# Designing a minibinder for a PAS fold-3 domain-containing protein

The target was a PAS fold-3 domain-containing protein from Zhengella mangrovi.

Target sequence: MAINNAAPRGDLMKIEISPQRVNEQSMHDVGLQGANLLDVLAQFEEFGIWRFDLGVGLAYFSRDACLLQGMRPKTGAMDLLRLASHYHPDDRPYFLECIEDAISRKSGFRYVLRTLVTEEGDQPRVVEVNGRYRLNDRNGSELYGTIRQVRTRVRSVDLNT

Starting binder: MLKEILEEIIEEFEDEIEEVLKHFKKRGKEKRKKIKRFLYRFVVKQLESLLRKGKDNPEVRKIISAIIEYFKKKI

Predicted starting complex, target first:
């Protein structure tokens, strides 16, 4: 029995994140106090965070968020048109619709879309982006979230060393 | 001469927007129109941010303001 999601369409589900999510986890719980969480995650996979300032129309990306989307690390602020150009042309409509809908509904979103980065076997890199809408006392309205690569299943052992 | 510069800058923004919008060919007229207005709003936001920085000379500020007015009329 195989349950397949439809092909990535950029917006698999728009969900409003419950405001009552309980933050019960701490780096202290496993003895990693003082560690930078992004550094810990980066040891296993590229893991990016980002913010899109809706008042000025510019997005900001962490190092891994830049790399995942084919940008130079420490790329500065990025406007929406330039950001869209980093996605596969057939997926750009889904990207723009997802962002527009998240802003208009003031809601969270998730998309899984192809970038222009080419992986081994000439396959486009696929990224999963999760975002949320918020009002920031300092910056006004913004979207923020995470980005990571969608991975195929991988066996846990590599025997060739 | 100023009009020509203004028209060239506006055309460049419009060309970038149309390049993105050509990927909406199969998405229907209403979605395409909605996204076009959305993109115009973000062009305006970026330009207004430049004016708020306040570093540009008066002539540059006049050009930026004219471009903003052009795109605001299309939203």
């Amino acid at each position: 029995m195989a349950i397949n999601n439809a092909a990535p369409r950029g917006d698999l589900m728009k969900i409003e994140i419950s405001p009552q999510r309980v933050n019960e986890q701490s780096m202290h719980d496993v003895g990693l106090q003082g560690a930078n969480l992004l550094d810990v995650l980066a040891q296993f996979e590229e893991f990016g965070i980002w913010r899109f300032d809706l008042g000025v129309g510019l997005a900001y990306f962490s190092r891994d968020a830049c790399l995942l989307q084919g940008m130079r690390p420490k790329t500065g602020a990025m406007d929406l048109l330039r950001l869209a150009s980093h996605y596969h042309p057939d997926d750009r409509p889904y990207f723009l619709e997802c962002i527009e809908d998240a802003i208009s509904r003031k809601s969270g979103f998730r998309y899984v879309l192809r970038t222009l980065v080419t992986e081994e076997g000439d396959q486009p890199r696929v990224v999963e982006v999760n975002g949320r809408y918020r009002l920031n006392d300092r910056n006004g309205s913004e979207l923020y979230g995470t980005i990571r690569q969608v991975r195929t299943r991988v066996r846990s052992v590599d025997l060739n060393t | 001469m100023l009009k020509e510069i203004l028209e060239e800058i506006i055309e460049e923004f419009e060309d970038e927007i149309e390049e993105v919008l050509k990927h909406f060919k199969k998405r229907g007229k209403e979605k395409r129109k909605k996204i076009k207005r959305f993109l115009y709003r973000f062009v305006v936001k970026q330009l207004e941010s430049l004016l708020r920085k306040g570093k540009d000379n008066p002539e540059v500020r006049k050009i930026i303001s004219a471009i903003i007015e052009y795109f605001k009329k299309k939203i």

All structures and binding effects described here came from computational prediction, and none was measured.

## Binder helix 2 and the surface around target L81

Our first step, Q46V in the binder's second helix, was predicted to be advantageous. The glutamine had rested against target D79, whereas valine lay against G57 and L58. A compact nonpolar side chain probably suited that stretch of strand better than a long polar one. This design became the reference, the best so far and the basis for the next replacement.

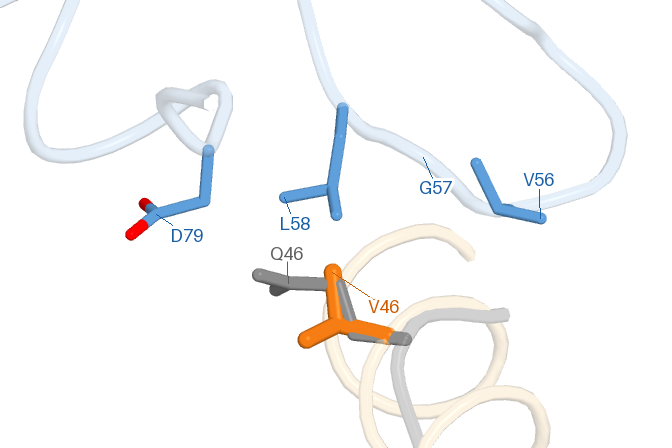
Q46V is shown near target V56, G57, L58 and D79, with the old side chain gray, the new one orange and target residues blue. Here and below, any dashes link polar atoms that lie close in one sampled model; a bond that most other predictions lack is treated as absent in the text.

K31F, also in helix 2, gave a poorer predicted binder and was dropped. Lysine had formed a salt bridge with target E97, and phenylalanine could touch that glutamate but offered no opposite charge. The binder's loop loosened too, with H23 and R27 leaving target P93, and F24 leaving E97.

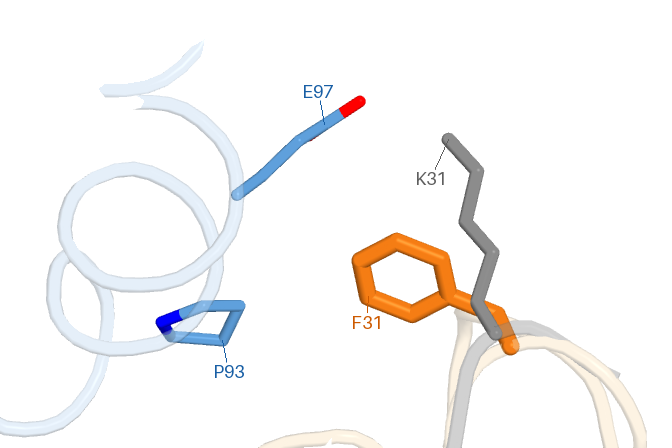
K31F is shown with target P93 and E97.

With V20L, in helix 1, the modelled interface improved. Valine had only grazed target L81 and L96, while the longer leucine settled against L81 and A84, apparently filling space that valine could not reach. L20 joined the reference.

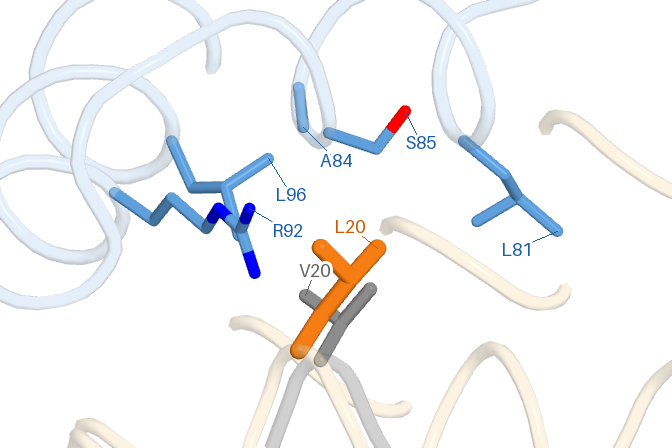
V20L is shown among target L81, A84, S85, R92 and L96.

Predicted affinity was far lower for F42R+V43E, in helix 2. F42 had nestled among target F52, L54, G57, L80 and I103, a site that arginine merely skimmed. V43 had touched target L81, and glutamate found no steady partner. Binder L20 shifted from L81 toward R92 and L96, E16 left L81, and K45 lost its hydrogen bond to the target backbone. Putting charges on a greasy surface was the likely cost, though we could not apportion it between the replacements. Neither was kept.

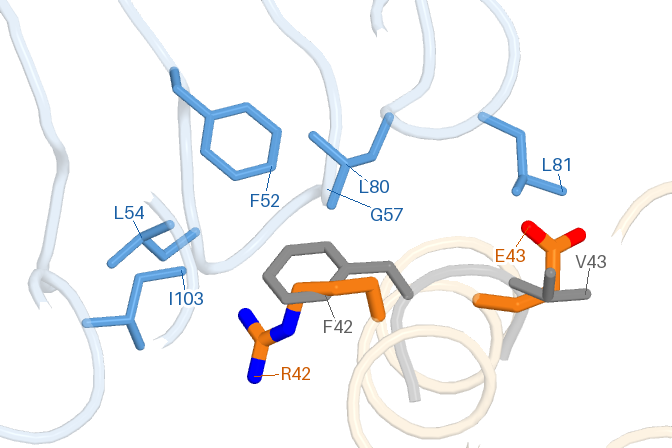
F42R+V43E is shown with target F52, L54, G57, L80, L81 and I103.

## Contacts with target V56, E97 and L81

S49A, farther along helix 2, was predicted to be tolerated. Alanine touched target V56 just as serine had, suggesting that the hydroxyl contributed little. With no clear gain, the reference kept its serine.

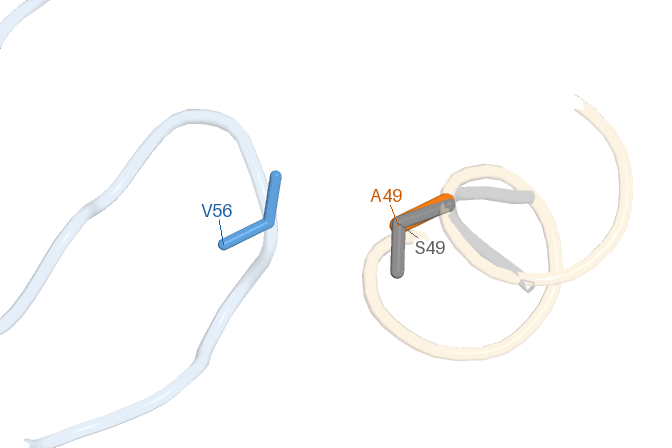
S49A is shown beside target V56.

The modelled interface deteriorated with K31W, which was set aside. Like phenylalanine, tryptophan traded the salt bridge to target E97 for simple contact. The binder's loop again suffered, as H23 left target P93 and F24 left L96 and E97. Both results suggested that a bulky ring here sacrificed charge pairing and disturbed its neighbours.

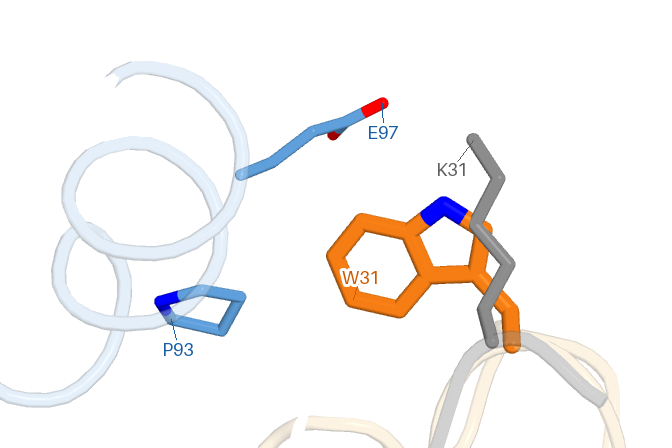
K31W is shown with target P93 and E97.

F13Y+E16Q, in helix 1, made a better predicted binder and became the reference. Tyrosine rested on target L81, which phenylalanine had hardly reached. Glutamine preserved the glutamate's contact with L81 while removing a charge beside that nonpolar residue. Elsewhere, binder H23 gained a hydrogen bond to target D90. Any of these effects might have helped, and neither replacement was tried alone.

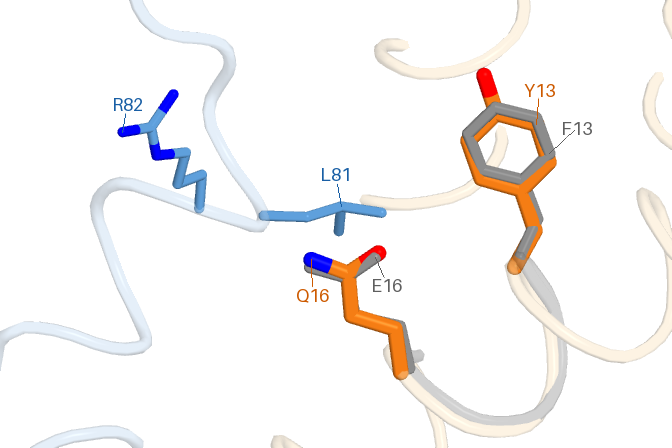
F13Y+E16Q is shown near target L81 and R82.

Next came I17V, in the same helix, which left predicted affinity about the same. The smaller valine still reached target L81. Binder Y13 lost its contact with L81 and H23 its bond to D90, while K31 paired with target E97, a salt bridge that came and went between models. The reference retained isoleucine.

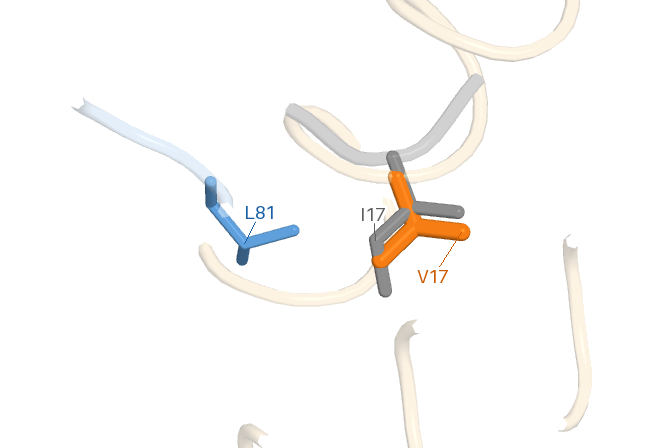
I17V is shown against target L81.

## Target E100, the L81 patch and the L54 loop

K34R, in helix 2, was predicted to be tolerated and was not carried forward. Arginine reproduced both the lysine's packing and its salt bridge with target E100, so either positive side chain seemed adequate. Binder K31 engaged target E97, and the H23 bond to D90 again disappeared without an evident net penalty.

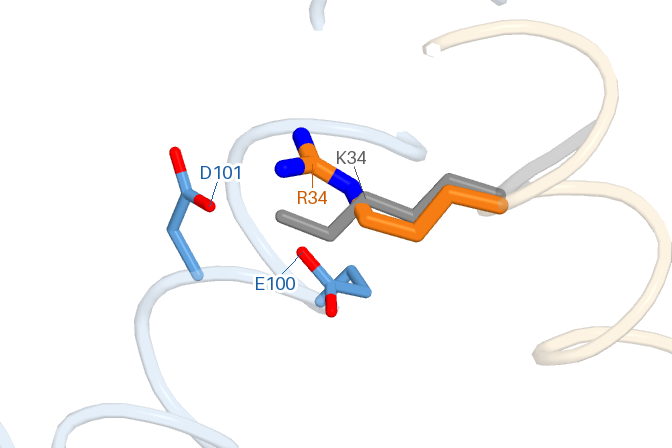
K34R is shown near target E100 and D101.

E12D+K34R likewise made little difference to predicted affinity, and the reference stood. Position 12, in helix 1, had no steady target contact with either acidic side chain. R34 no longer packed against target E100 but kept the salt bridge, hinting that charge mattered more there than close fit.

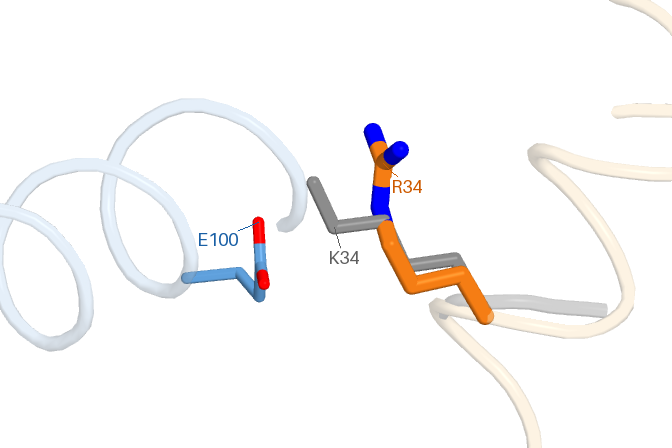
The K34R replacement of this pair is shown with target E100.

L20F was predicted to be damaging, so leucine stayed. The ring kept the contacts with target L81 and A84 and extended to S85, R92 and L96. Binder R27 gained a hydrogen bond to target Y94, but V43 left L81 and H23 lost its bond to D90. Touching more of the target was evidently not enough. Taken with the valine result, this suggested a site sized for leucine, where a ring might push neighbouring contacts out of place.

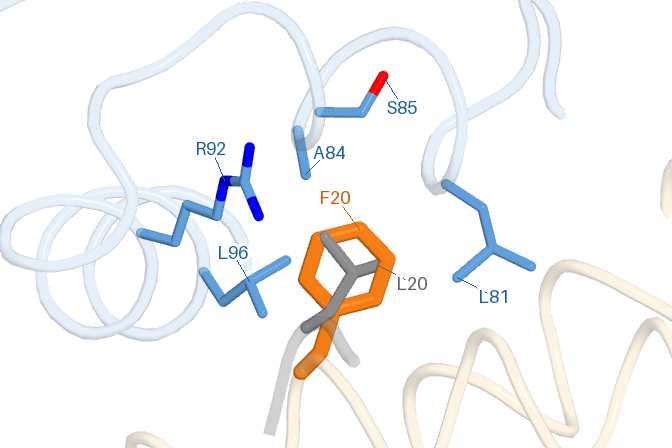
L20F is shown among target L81, A84, S85, R92 and L96.

K45W, in helix 2, produced a far poorer predicted binder and was discarded. Lysine had lain along target L54, G55 and V56, with a hydrogen bond to the L54 backbone. Tryptophan kept that bond and the L54 contact but exchanged G55 and V56 for I103. Binder F38 lost target I99, and L39 lost L80. New hydrogen bonds, from binder R27 to target Y94 and from binder R52 to the G55 backbone, did not compensate. The large ring may have changed how helix 2 sat on the target.

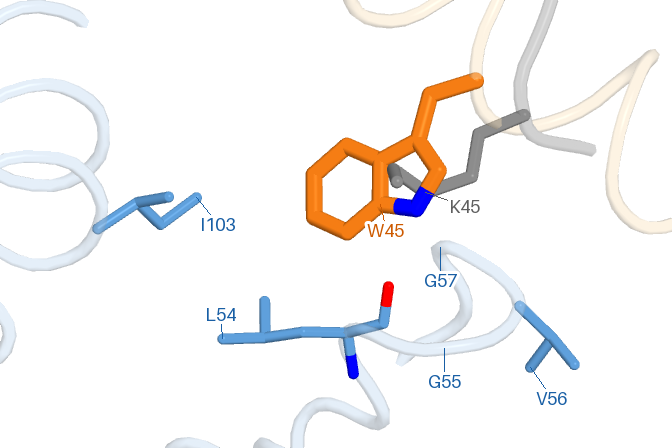
K45W is shown with target L54, G55, V56, G57 and I103.

## The site around target I99 and the binder's flanks

Predicted affinity was lower with F38Y, in helix 2, and the reference kept phenylalanine. That ring had contacted target L80, I99, E100 and I103, whereas tyrosine held only E100 and I103. Its hydroxyl was probably hard to accommodate near the nonpolar L80 and I99.

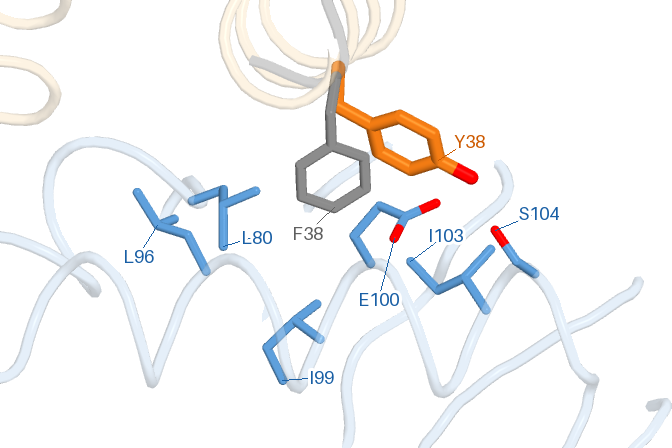
F38Y is shown among target L80, L96, I99, E100, I103 and S104.

With K34N+F38N, the modelled interface deteriorated sharply, and the pair was dropped. Both asparagines only brushed target E100. The K34 salt bridge and the nonpolar packing of F38 were gone, and binder L39 left target L96, although K31 picked up E97 and a salt bridge to D101. The loss was consistent with the tyrosine result, but this step could not separate the missing ring from the missing charge.

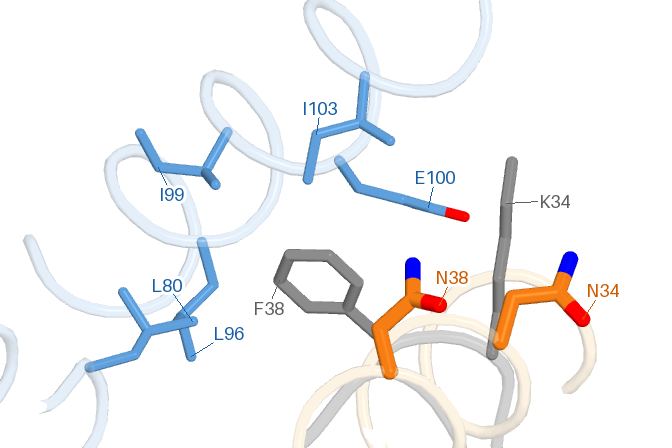
K34N+F38N is shown with target L80, L96, I99, E100 and I103.

F24V+K45L was predicted to be severely damaging and was not adopted. In the binder's loop, F24 had spanned target P93, L96 and E97, while valine reached only P93. Leucine at 45 lay along target G55, V56 and G57 but lost both the packing and the backbone hydrogen bond at L54. Either replacement, or both, could have been responsible.

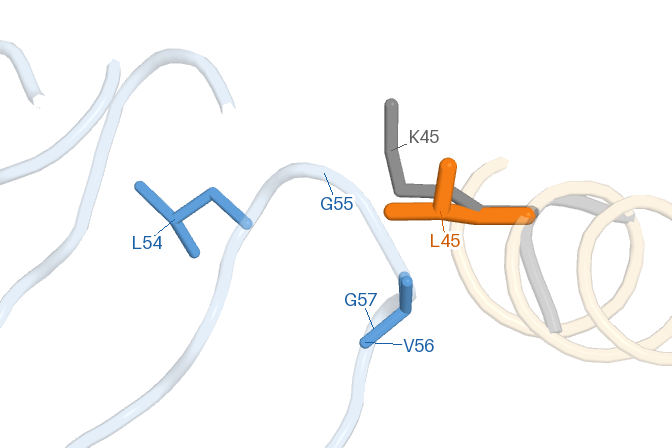
The K45L replacement of this pair is shown along target L54, G55, V56 and G57.

E59D, in helix 3, left the modelled interface essentially unchanged. Neither side chain made steady contact with the target, and the charge was conserved, which plausibly explained the indifference. The reference remained as it was.

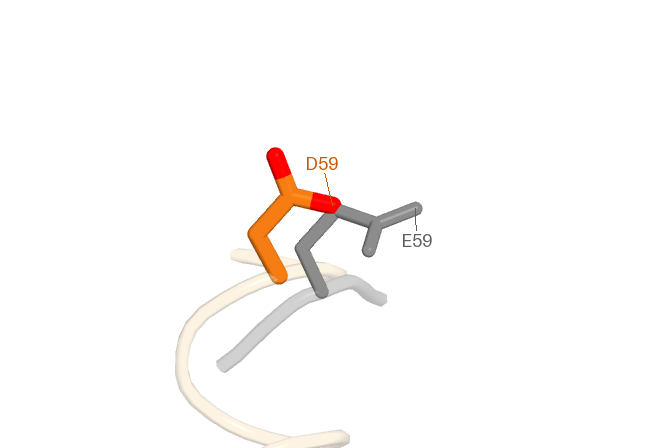
E59D is shown with no target residue close enough to be drawn.

## What the target asked of a binder

The best design carried F13Y+E16Q+V20L+Q46V. It was a far better predicted binder than the starting design, and its interface was modelled with confidence.

Final binder: MLKEILEEIIEEYEDQIEELLKHFKKRGKEKRKKIKRFLYRFVVKVLESLLRKGKDNPEVRKIISAIIEYFKKKI

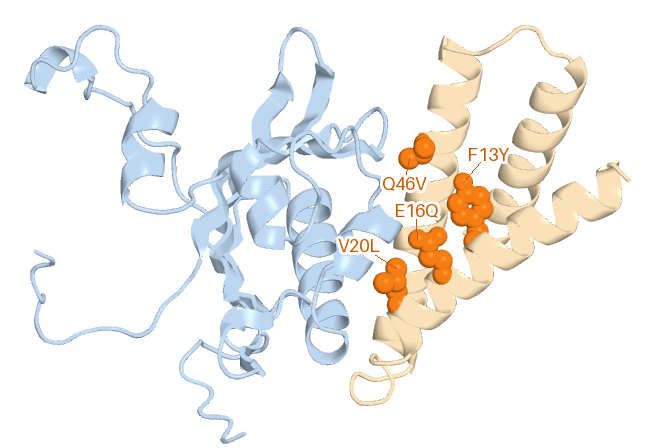
The whole final complex is shown with the target pale blue, the binder pale orange and the side chains that differ from the start as orange spheres.

The predictions favored a closely fitted nonpolar centre on helix 2. Binder F38 covered target L80, I99 and I103, and F42 sat among F52, L54, L80 and I103, supported by binder I35, L39 and V43. Valine was preferred to glutamine at 46, against target G57 and L58. From helix 1, Y13, Q16, I17 and L20 gathered around target L81, with Y13 and Q16 favored as a pair and leucine preferred at 20 to both valine and phenylalanine.

Around that centre, the models favored lysine or arginine at 34 facing target E100, lysine at 31 near E97, and lysine at 45 along the L54 loop. The binder's own loop held target P93 and its neighbours through H23, F24 and R27. Conservative replacements at 12, 17, 49 and 59 were tolerated without predicted gain.

The predictions argued against aromatic rings at 20, 31 and 45, and against a hydroxyl on the ring at 38. On the evidence of paired replacements only, they also disfavored charges at 42 and 43, short polar side chains at 34 and 38, and valine at 24 combined with leucine at 45.